# Varying a nanobody against ribosomal protein mL53

The target was large ribosomal subunit protein mL53 from Zoopagales: MTSIVRHLTQVTATIPSMHRGNKSCRVFLARIMTDEALRSNPTCKFQVNLVDDIQQASQLHVVFRDGLKMDLATASMKPEEILEAVGKHARKLQDKADAMG

The starting binder was a 115-residue nanobody: QVQLQESGGGLVQAGGSLRLSCAASGSVRSLNIVTWYRQAPGKQREWVATMFARVKPQYASSVEGRFTLSRDNAKNTVYLQMNSLKPEDTAVYYCNLEPGEDGYWGQGTQVTVSS

Backbone model:
């Protein structure tokens, strides 16, 4: 699978600073923010806000290159569920790009 | 497999400086997310600072302005520069690299700040 990051223009995350508890948003970010992926789309903007509030539920906001915006309440999701939700639209955009090429 | 080795801890007087290192080896492709935590005796582990690729590092409010993260991708090493150290910074400092099944952790390095 080509990197999800190729199809994004913005990734904004707000997550609690402690890694214990639900780590799904952190795992998602670690999986997509590889050197290869970031090189494939240098213009994608990342903003990650780590907050000390123990009551902060993790949130993820992504914007795709076609303008689609997703807001994900990642505290109740497994990492694979986050990847599938974001990856589904990324695959649609990749399929469209492949058909045009 | 990824292995992390922390170093640079020690005894320092208040107001002093130390630089901690977290060196990653093994099957490391990139230092995607590296986090420093610390734990003082009898206290819960607390977050200190996190470095993300291509994102400005973030710090706990208790260390902001005094601690600085940096990285050397050629050496697969992240550094925590600790300035203006206070006795309350005394703790074992741990680095963590994500992702991993249980996370990859070092053994910790002791930092002791005397008054």
């Amino acid at each position: 699978m080509t990197s999800i990051v190729r199809h994004l223009t913005q990734v904004t995350a707000t997550i609690p600073s402690m890694h214990r508890g639900n780590k799904s948003c952190r795992v998602f970010l670690a999986r997509i923010m590889t050197d290869e992926a970031l090189r494939s789309n240098p213009t994608c903007k990342f903003q990650v806000n780590l907050v000390d509030d123990i009551q902060q539920a993790s949130q993820l906001h992504v914007v795709f290159r076609d303008g689609l915006k997703m807001d994900l309440a990642t505290a109740s999701m497994k990492p694979e569920e986050i990847l599938e939700a974001v990856g589904k639209h990324a695959r649609k955009l990749q399929d469209k790009a492949d058909a045009m090429g | 497999q990824v292995q992390l080795q922390e170093s640079g801890g020690g005894l320092v007087q208040a107001g002093g400086s130390l630089r901690l290192s977290c060196a990653a080896s093994g099957s490391v492709r990139s230092l995607n997310i590296v986090t420093w935590y610390r734990q003082a005796p009898g206290k819960q582990r607390e977050w200190v600072a996190t470095m993300f690729a291509r994102v400005k590092p973030q710090y706990a409010s208790s260390v902001e302005g005094r601690f600085t993260l940096s990285r050397d991708n050629a050496k697969n090493t992240v550094y925590l520069q600790m300035n203006s150290l206070k006795p309350e910074d005394t703790a074992v400092y741990y680095c963590n690299l994500e992702p991993g099944e249980d996370g990859y952790w070092g053994q910790g390095t002791q930092v002791t700040v005397s008054s």

The site on the target spanned a helical face (Arg26, Leu29, Ala30, Leu38), neighboring strands (Phe46, Val48, Leu50) and loops bearing Met18, Met33 and Pro42. Numbering runs sequentially along each chain and follows no antibody scheme. All structures and binding effects here were computed, not measured in a laboratory.

Each variant was built on the incumbent, the best design up to that point, and compared with it. Substitutions are always in the binder.

## CDR2 and the flanking loops

The first variant was p.Phe52Ala, in CDR2, where the phenylalanine lay against target Val48 and Leu50. With this substitution, the binder was predicted to bind far worse, and no reliable pose emerged. Alanine keeps only a methyl group in place of the ring, which probably left a hydrophobic patch unfilled.

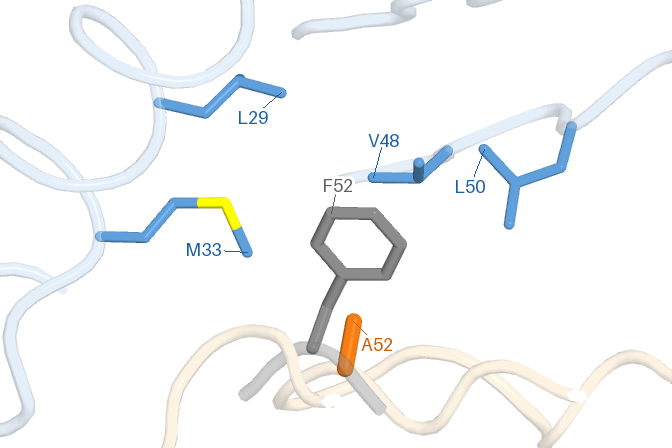
p.Phe52Ala near target Leu29, Met33, Val48 and Leu50, with the old side chain gray, the new one orange and target residues blue. Each close-up shows one of several predicted models, with close polar atoms joined by dashes; the discussion ignores those that don't recur across predictions.

Next came p.Ile33Leu + p.Arg54Lys + p.Glu98Gln. In CDR1, Ile33 rested on target Leu29 and Ala30. Arg54 in CDR2 hydrogen-bonded to the backbone of target Leu38, Asn41, Pro42 and Cys44, while Glu98 in CDR3 formed a salt bridge with target Arg26. The predicted outcome for engagement was a large loss, with no dependable placement. These conservative-looking swaps changed branching, hydrogen-bonding capacity and charge together, so none could be blamed alone.

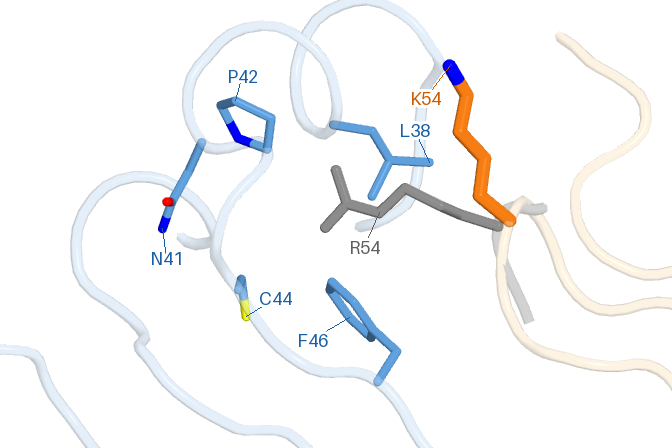
p.Arg54Lys beside target Leu38, Asn41, Pro42, Cys44 and Phe46.

In p.Ser30Arg + p.Ala53Gly + p.Glu98Gly, Ser30 had grazed target Thr34 and Asp35, Ala53 had brushed target Met33 and Leu38, and Glu98 had paired with target Arg26. This variant was modelled as engaging far less strongly than the incumbent, and its position was uncertain. Losing the salt bridge may have hurt, as may the flexibility that glycines add.

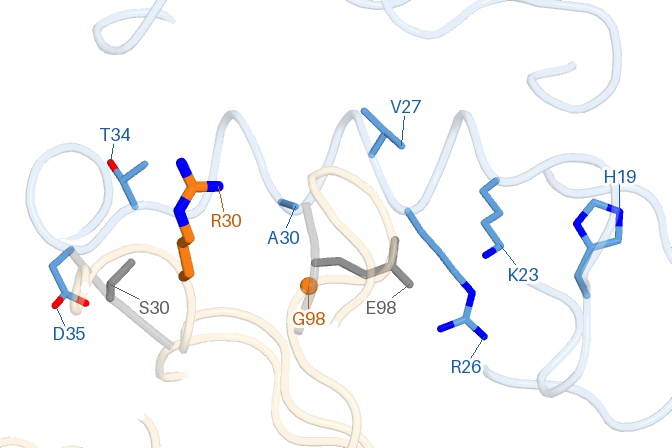
p.Glu98Gly and p.Ser30Arg, with target Arg26, Ala30, Thr34 and Asp35.

The substitution p.Arg54His stood alone. Besides its backbone hydrogen bonds, the arginine had lain along target Leu38, Pro42 and Phe46. Following this change, the binder was expected to bind about as tightly as the incumbent. Histidine kept contact with Leu38 and hydrogen-bonded to target Asp35, which perhaps compensated for the lost bonds. The incumbent stayed, but its arginine was evidently replaceable.

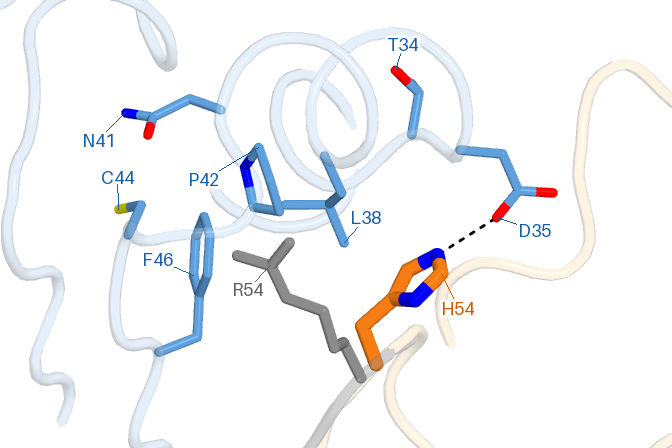
p.Arg54His with target Asp35, Leu38, Asn41, Pro42 and Cys44.

The variant p.Thr35Ser + p.Arg54Phe + p.Glu98Ile altered Thr35, a CDR1 residue at the fringe of target Arg26, along with Glu98, which paired with that arginine, and the backbone-binding Arg54. Together they lowered predicted affinity sharply and left no credible pose. Phenylalanine and isoleucine side chains cannot hydrogen-bond, so two polar attachments were probably lost at once.

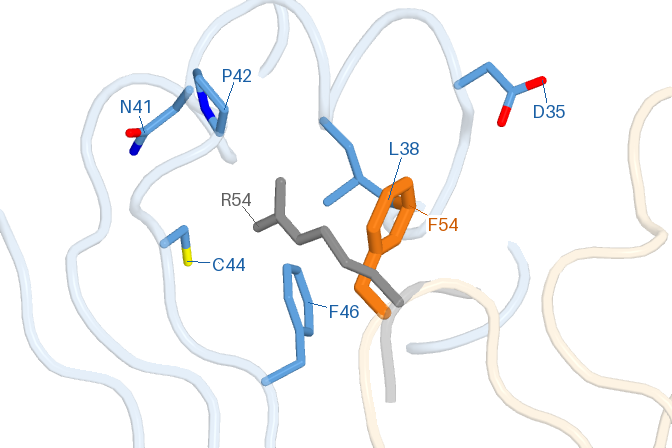
p.Arg54Phe near target Asp35, Leu38, Pro42 and Phe46.

Then p.Gln58Ile replaced a CDR2 glutamine that hydrogen-bonded to the backbone of target Val48 and Leu50 and leaned on Leu50. With isoleucine there, the binder was predicted to bind worse, and it could not be placed with confidence. An exposed strand edge offers backbone groups that an amide can satisfy and a hydrocarbon cannot, which likely explained the drop.

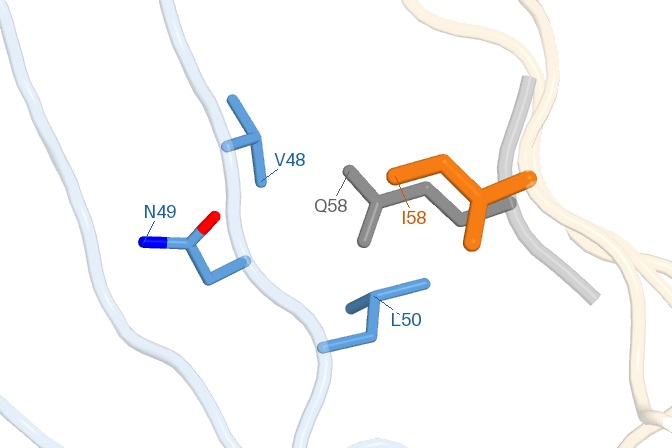
p.Gln58Ile alongside target Val48, Asn49 and Leu50.

In p.Asn32Asp + p.Gln58Arg + p.Glu98Asp, Asn32 of CDR1 had bonded to the backbone of target Ala30 and touched target Met33. Gln58 had held the strand edge and Glu98 the salt bridge. The computed outcome was a large loss of engagement, without a trustworthy pose. Aspartate at 98 kept the charge with less reach, and arginine at 58 lacked the amide's hydrogen-bond acceptor; either could have contributed, as could the new charge at 32.

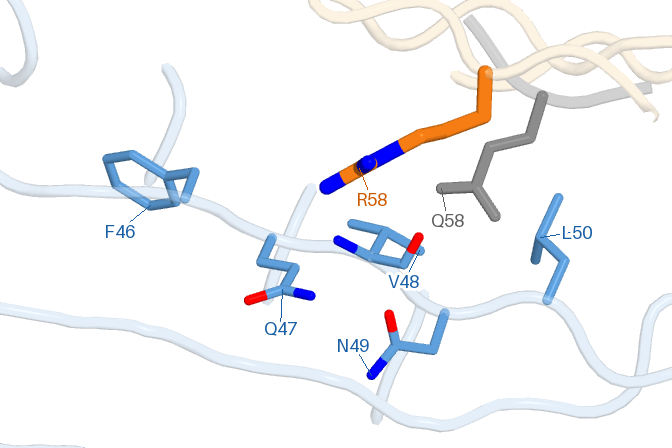
p.Gln58Arg beside target Phe46, Val48, Asn49 and Leu50.

The variant p.Phe52Tyr + p.Val55Asn + p.Pro99Ile changed three nonpolar contacts: Phe52 with target Val48 and Leu50, CDR2's Val55 with target Phe46, and CDR3's Pro99 with target Ala30. It was predicted to engage less strongly than the incumbent, and its pose was unresolved. Bringing a hydroxyl and an amide onto hydrophobic surface may have been costly, though neither was tested separately.

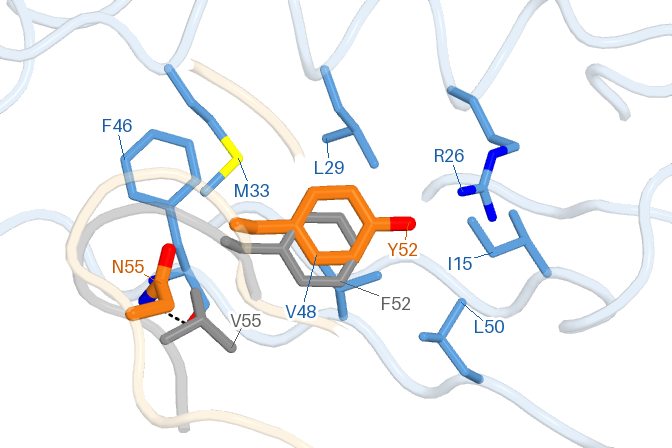
p.Phe52Tyr and p.Val55Asn among target Leu29, Phe46, Val48 and Leu50.

## The CDR2 turn and CDR3

The substitution p.Ala53Pro concerned a residue only lightly in touch with target Met33 and Leu38. Following it, the binder was expected to bind more tightly, and this variant became the incumbent. Proline settled against both residues, binder Phe52 gained contact with Met33, and binder Thr35 formed a hydrogen bond to target Arg26. The ring probably supplied nonpolar surface while stiffening the loop.

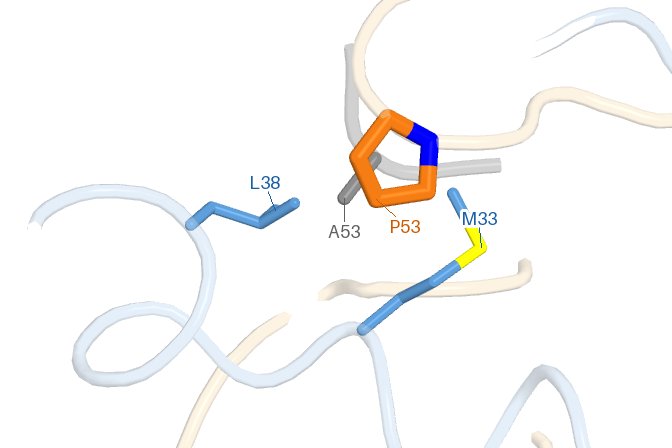
p.Ala53Pro next to target Met33 and Leu38.

In CDR3, p.Pro99Arg + p.Glu101Gln + p.Gly103Ser changed peripheral residues. Pro99 now only skimmed target Ala30, Glu101 grazed target Val27, and Gly103 had no lasting contact. The combination raised predicted affinity and was carried forward with Pro53.

Gln101 lay against Val27 and hydrogen-bonded to target Glu80, whereas Arg99 and Ser103 made little or no contact. Binder Phe52 gained target Leu29, while framework Tyr37 lost a hydrogen bond to target His19. Removing a negative charge near Glu80 was a plausible benefit, but the credit belonged to the set.

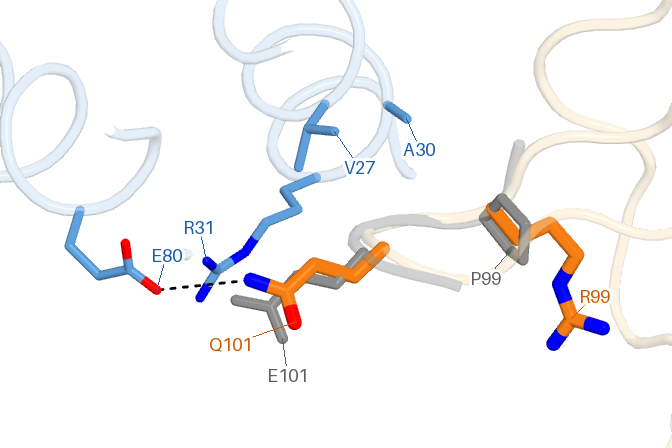
p.Glu101Gln and p.Pro99Arg with target Val27, Ala30, Arg31 and Glu80.

Next, p.Thr35Ser + p.Pro53Thr + p.Glu98Pro replaced Thr35 and Glu98, both bonded to target Arg26, and Pro53, which sat on target Met33. With these substitutions, the binder was predicted to bind far worse, and no convincing pose was found. Proline at 98 removed the charge and constrained the backbone, while threonine at 53 may have undone the earlier gain.

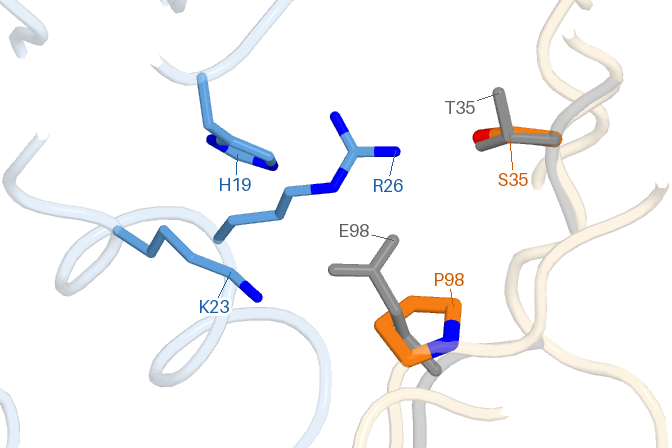
p.Glu98Pro and p.Thr35Ser, laid onto the earlier design's pose, with target His19, Lys23 and Arg26.

## CDR1 and its neighbors

The substitution p.Asn32Trp replaced the asparagine that touched target Ala30 and bonded to its backbone. The predicted outcome for engagement was a loss. Tryptophan found no stable partner. Binder Tyr37 gained contacts with target His19, and binder Phe52 reached target Ile15 but left target Leu50. That shift suggested the bulky ring had nudged the binder out of its previous fit.

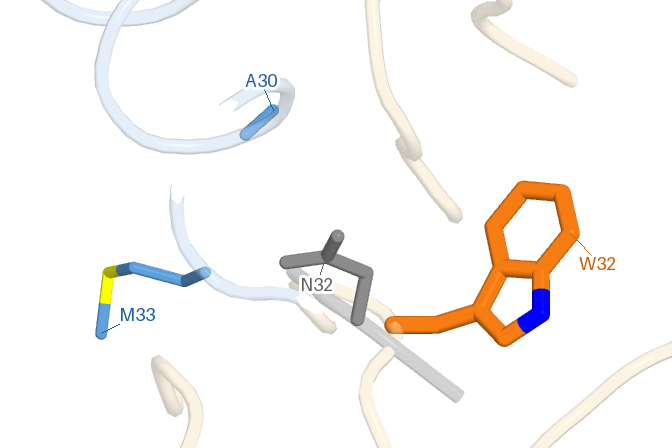
p.Asn32Trp near target Ala30 and Met33.

One position earlier, p.Leu31Ile altered a residue with no persistent target contact. The variant was modelled as engaging about as strongly as the incumbent, which was retained. Isoleucine also stayed clear of the target, so exchanging similar side chains probably had little to disturb.

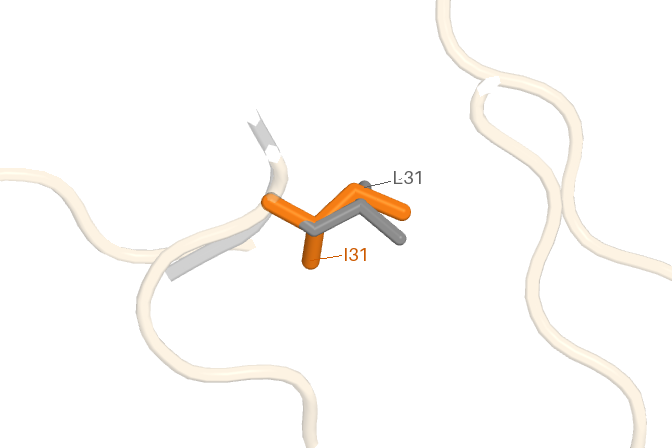
p.Leu31Ile, with no target residue close enough to be drawn.

The variant p.Thr35Asn + p.Arg54Tyr + p.Glu98Pro again changed both partners of target Arg26. It also replaced Arg54, which lay on target Leu38 and Pro42 and bonded to the backbone of Leu38. Following these changes, the binder was expected to bind far less tightly, and its placement was unreliable. The missing salt bridge was a recurring suspect, though never an isolated one.

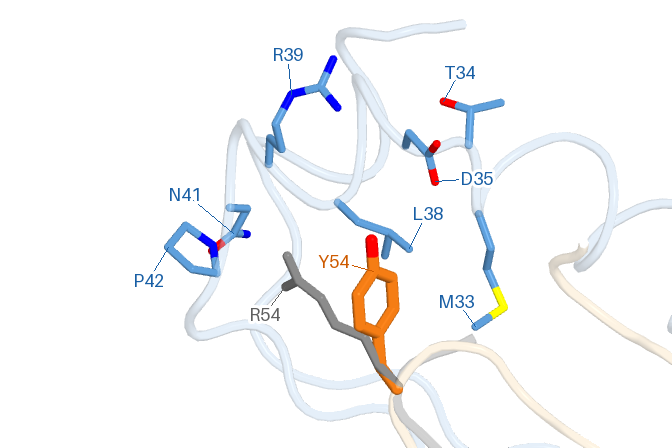
p.Arg54Tyr, laid onto the earlier design's pose, near target Asp35, Leu38, Arg39 and Pro42.

In p.Ser30Thr + p.Thr35Phe + p.Phe52Arg, Ser30 had brushed target Asp35, Thr35 had bonded to target Arg26, and Phe52 had covered target Leu29, Val48 and Leu50. The set lowered predicted affinity greatly and yielded no firm pose. Burying a charge in that hydrophobic patch would be expensive, and a ring at 35 may have added crowding.

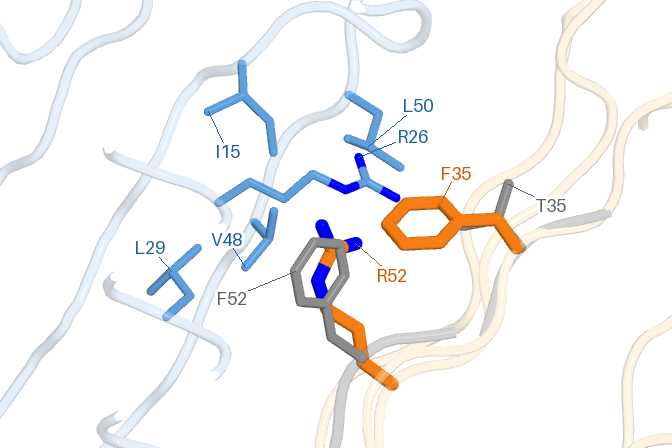
p.Phe52Arg and p.Thr35Phe, laid onto the earlier design's pose, with target Arg26, Leu29, Val48 and Leu50.

Then p.Thr35Val + p.Pro53Phe + p.Glu98Ile replaced the Thr35 and Glu98 pair at target Arg26, plus Pro53 at target Met33. With all three made, the binder was predicted to bind far worse, and the model could not settle on a pose. Arg26 was left without either polar partner, and phenylalanine may have been too large for the proline's niche.

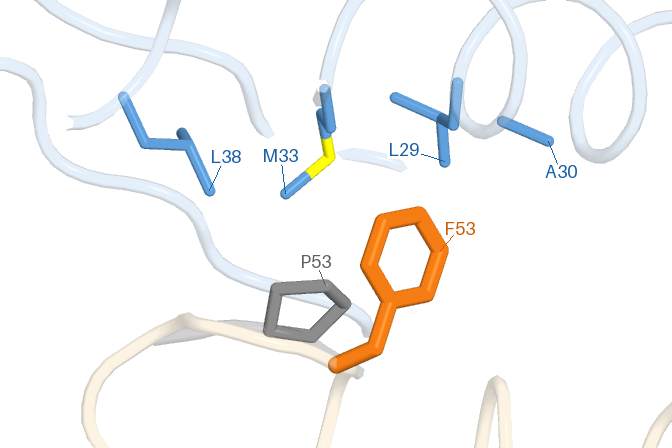
p.Pro53Phe among target Leu29, Ala30, Met33 and Leu38.

## The rim of the interface

The variant p.Arg54Lys + p.Gly100Arg + p.Gln101Ser changed Arg54, at target Leu38 and Pro42, and two CDR3 residues. Gly100 had skirted target Val27, Ala30 and Arg31, and Gln101 had contacted target Val27 and Glu80. The computed outcome for engagement was a loss. Lys54 touched Leu38 without a hydrogen bond, and Ser101 no longer reached Glu80. Arg100 pressed against target Arg31, so charge repulsion may have compounded the lost bonds.

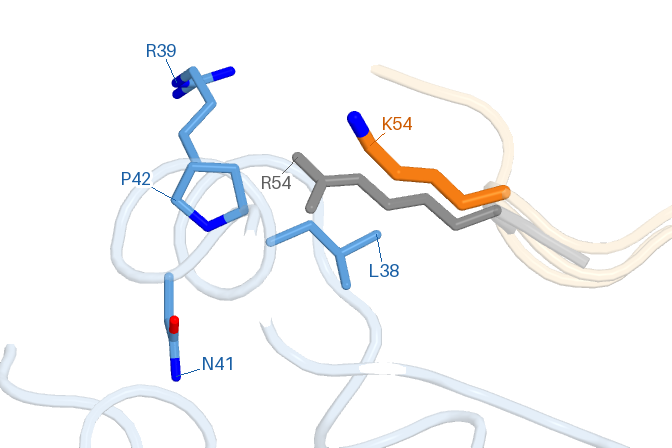
p.Arg54Lys with target Leu38, Arg39, Asn41 and Pro42.

In p.Asn32Leu + p.Arg99Ile + p.Gln101Leu, Asn32 had bonded to the backbone of target Ala30, Arg99 had grazed that alanine, and Gln101 had met target Val27 and Glu80. This variant was predicted to engage less strongly than the incumbent. Leu101 kept Val27 without the bond to Glu80, while Leu32 made only glancing contact and Ile99 none that lasted.

Binder Tyr37 and Phe52 shifted as they had with Trp32, and framework Trp47 lost target Met18. The added hydrophobic surface apparently found too little to cover.

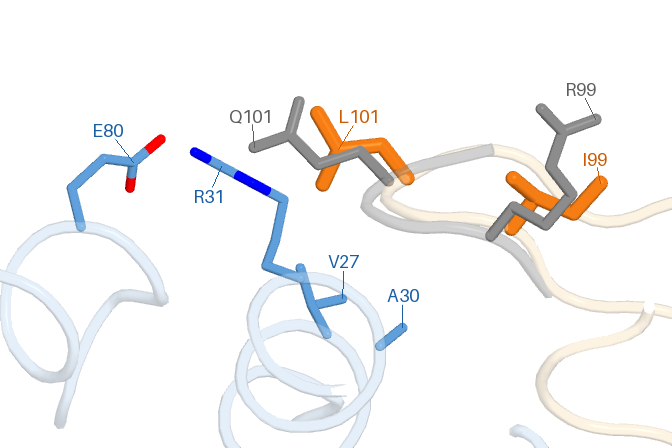
p.Gln101Leu and p.Arg99Ile near target Val27, Ala30, Arg31 and Glu80.

The variant p.Ser30Leu + p.Asn32Gly + p.Thr50Ala replaced Ser30, at the margin of target Asp35, Asn32, bonded to target Ala30, and CDR2's Thr50, which rested on target Leu50. Following these substitutions, the binder was expected to bind more tightly, and it became the incumbent.

The new side chains did not explain this: Leu30 and Gly32 had no regular contact, and Ala50 only brushed target Met18 and Leu50. Elsewhere, binder Ile33 gained target Leu29, and Thr35 traded its bond to target Arg26 for contact with Met18. Binder Tyr37 exchanged packing on Met18 for a bond to its backbone, and Trp47 lost target Ser17. Smaller residues at 32 and 50 may have let the binder reseat, although no substitution was isolated.

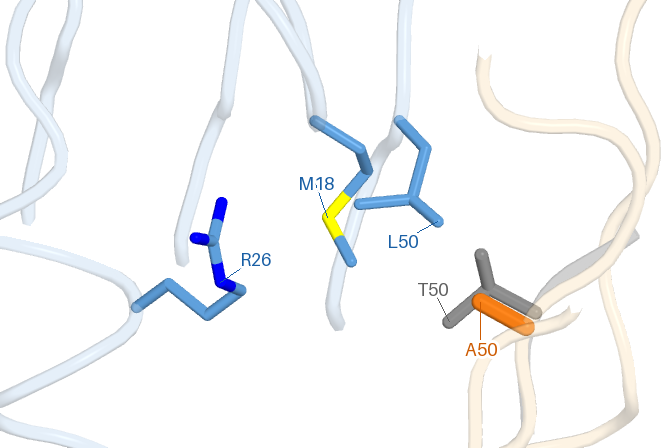
p.Thr50Ala with target Met18, Arg26 and Leu50.

## The assembled interface

The best design overall carried p.Ser30Leu + p.Asn32Gly + p.Thr50Ala + p.Ala53Pro + p.Pro99Arg + p.Glu101Gln + p.Gly103Ser. It was predicted to bind far better than the starting nanobody, with a confidently modelled interface.

Its sequence was: QVQLQESGGGLVQAGGSLRLSCAASGSVRLLGIVTWYRQAPGKQREWVAAMFPRVKPQYASSVEGRFTLSRDNAKNTVYLQMNSLKPEDTAVYYCNLERGQDSYWGQGTQVTVSS

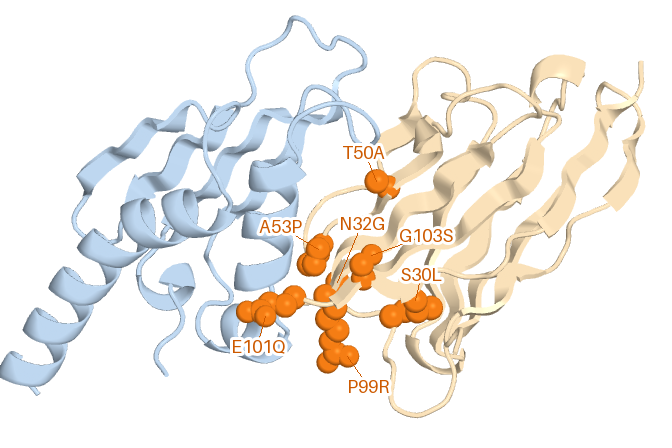
The whole final complex, with the target pale blue, the binder pale orange and side chains that differ from the start as orange spheres.

## What mL53 wants from a binder

The predictions favored a hydrophobic center built on binder Phe52, which finally contacted target Ile15, Met18, Arg26, Leu29, Val48 and Leu50. Binder Pro53 covered target Met33 and Leu38, with nonpolar Ile33 and Val55 nearby. Framework Tyr37 and Trp47, never varied, engaged the target's Met18 and His19 loop.

Around that center, the models favored an amide at binder 58 for the strand edge and glutamate at 98 for target Arg26. Every variant lacking Glu98 fared far worse, though all carried other substitutions. Position 54 accepted arginine or histidine, each able to hydrogen-bond. Small residues at 32 and 50 and glutamine at 101 were favored only within combinations.

The predictions argued against shrinking Phe52, making position 58 hydrophobic or putting a bulky ring at 32. Less directly, they discouraged polar groups in the hydrophobic center, loss of the Arg26 salt bridge, and a positive charge at binder 100 facing target Arg31.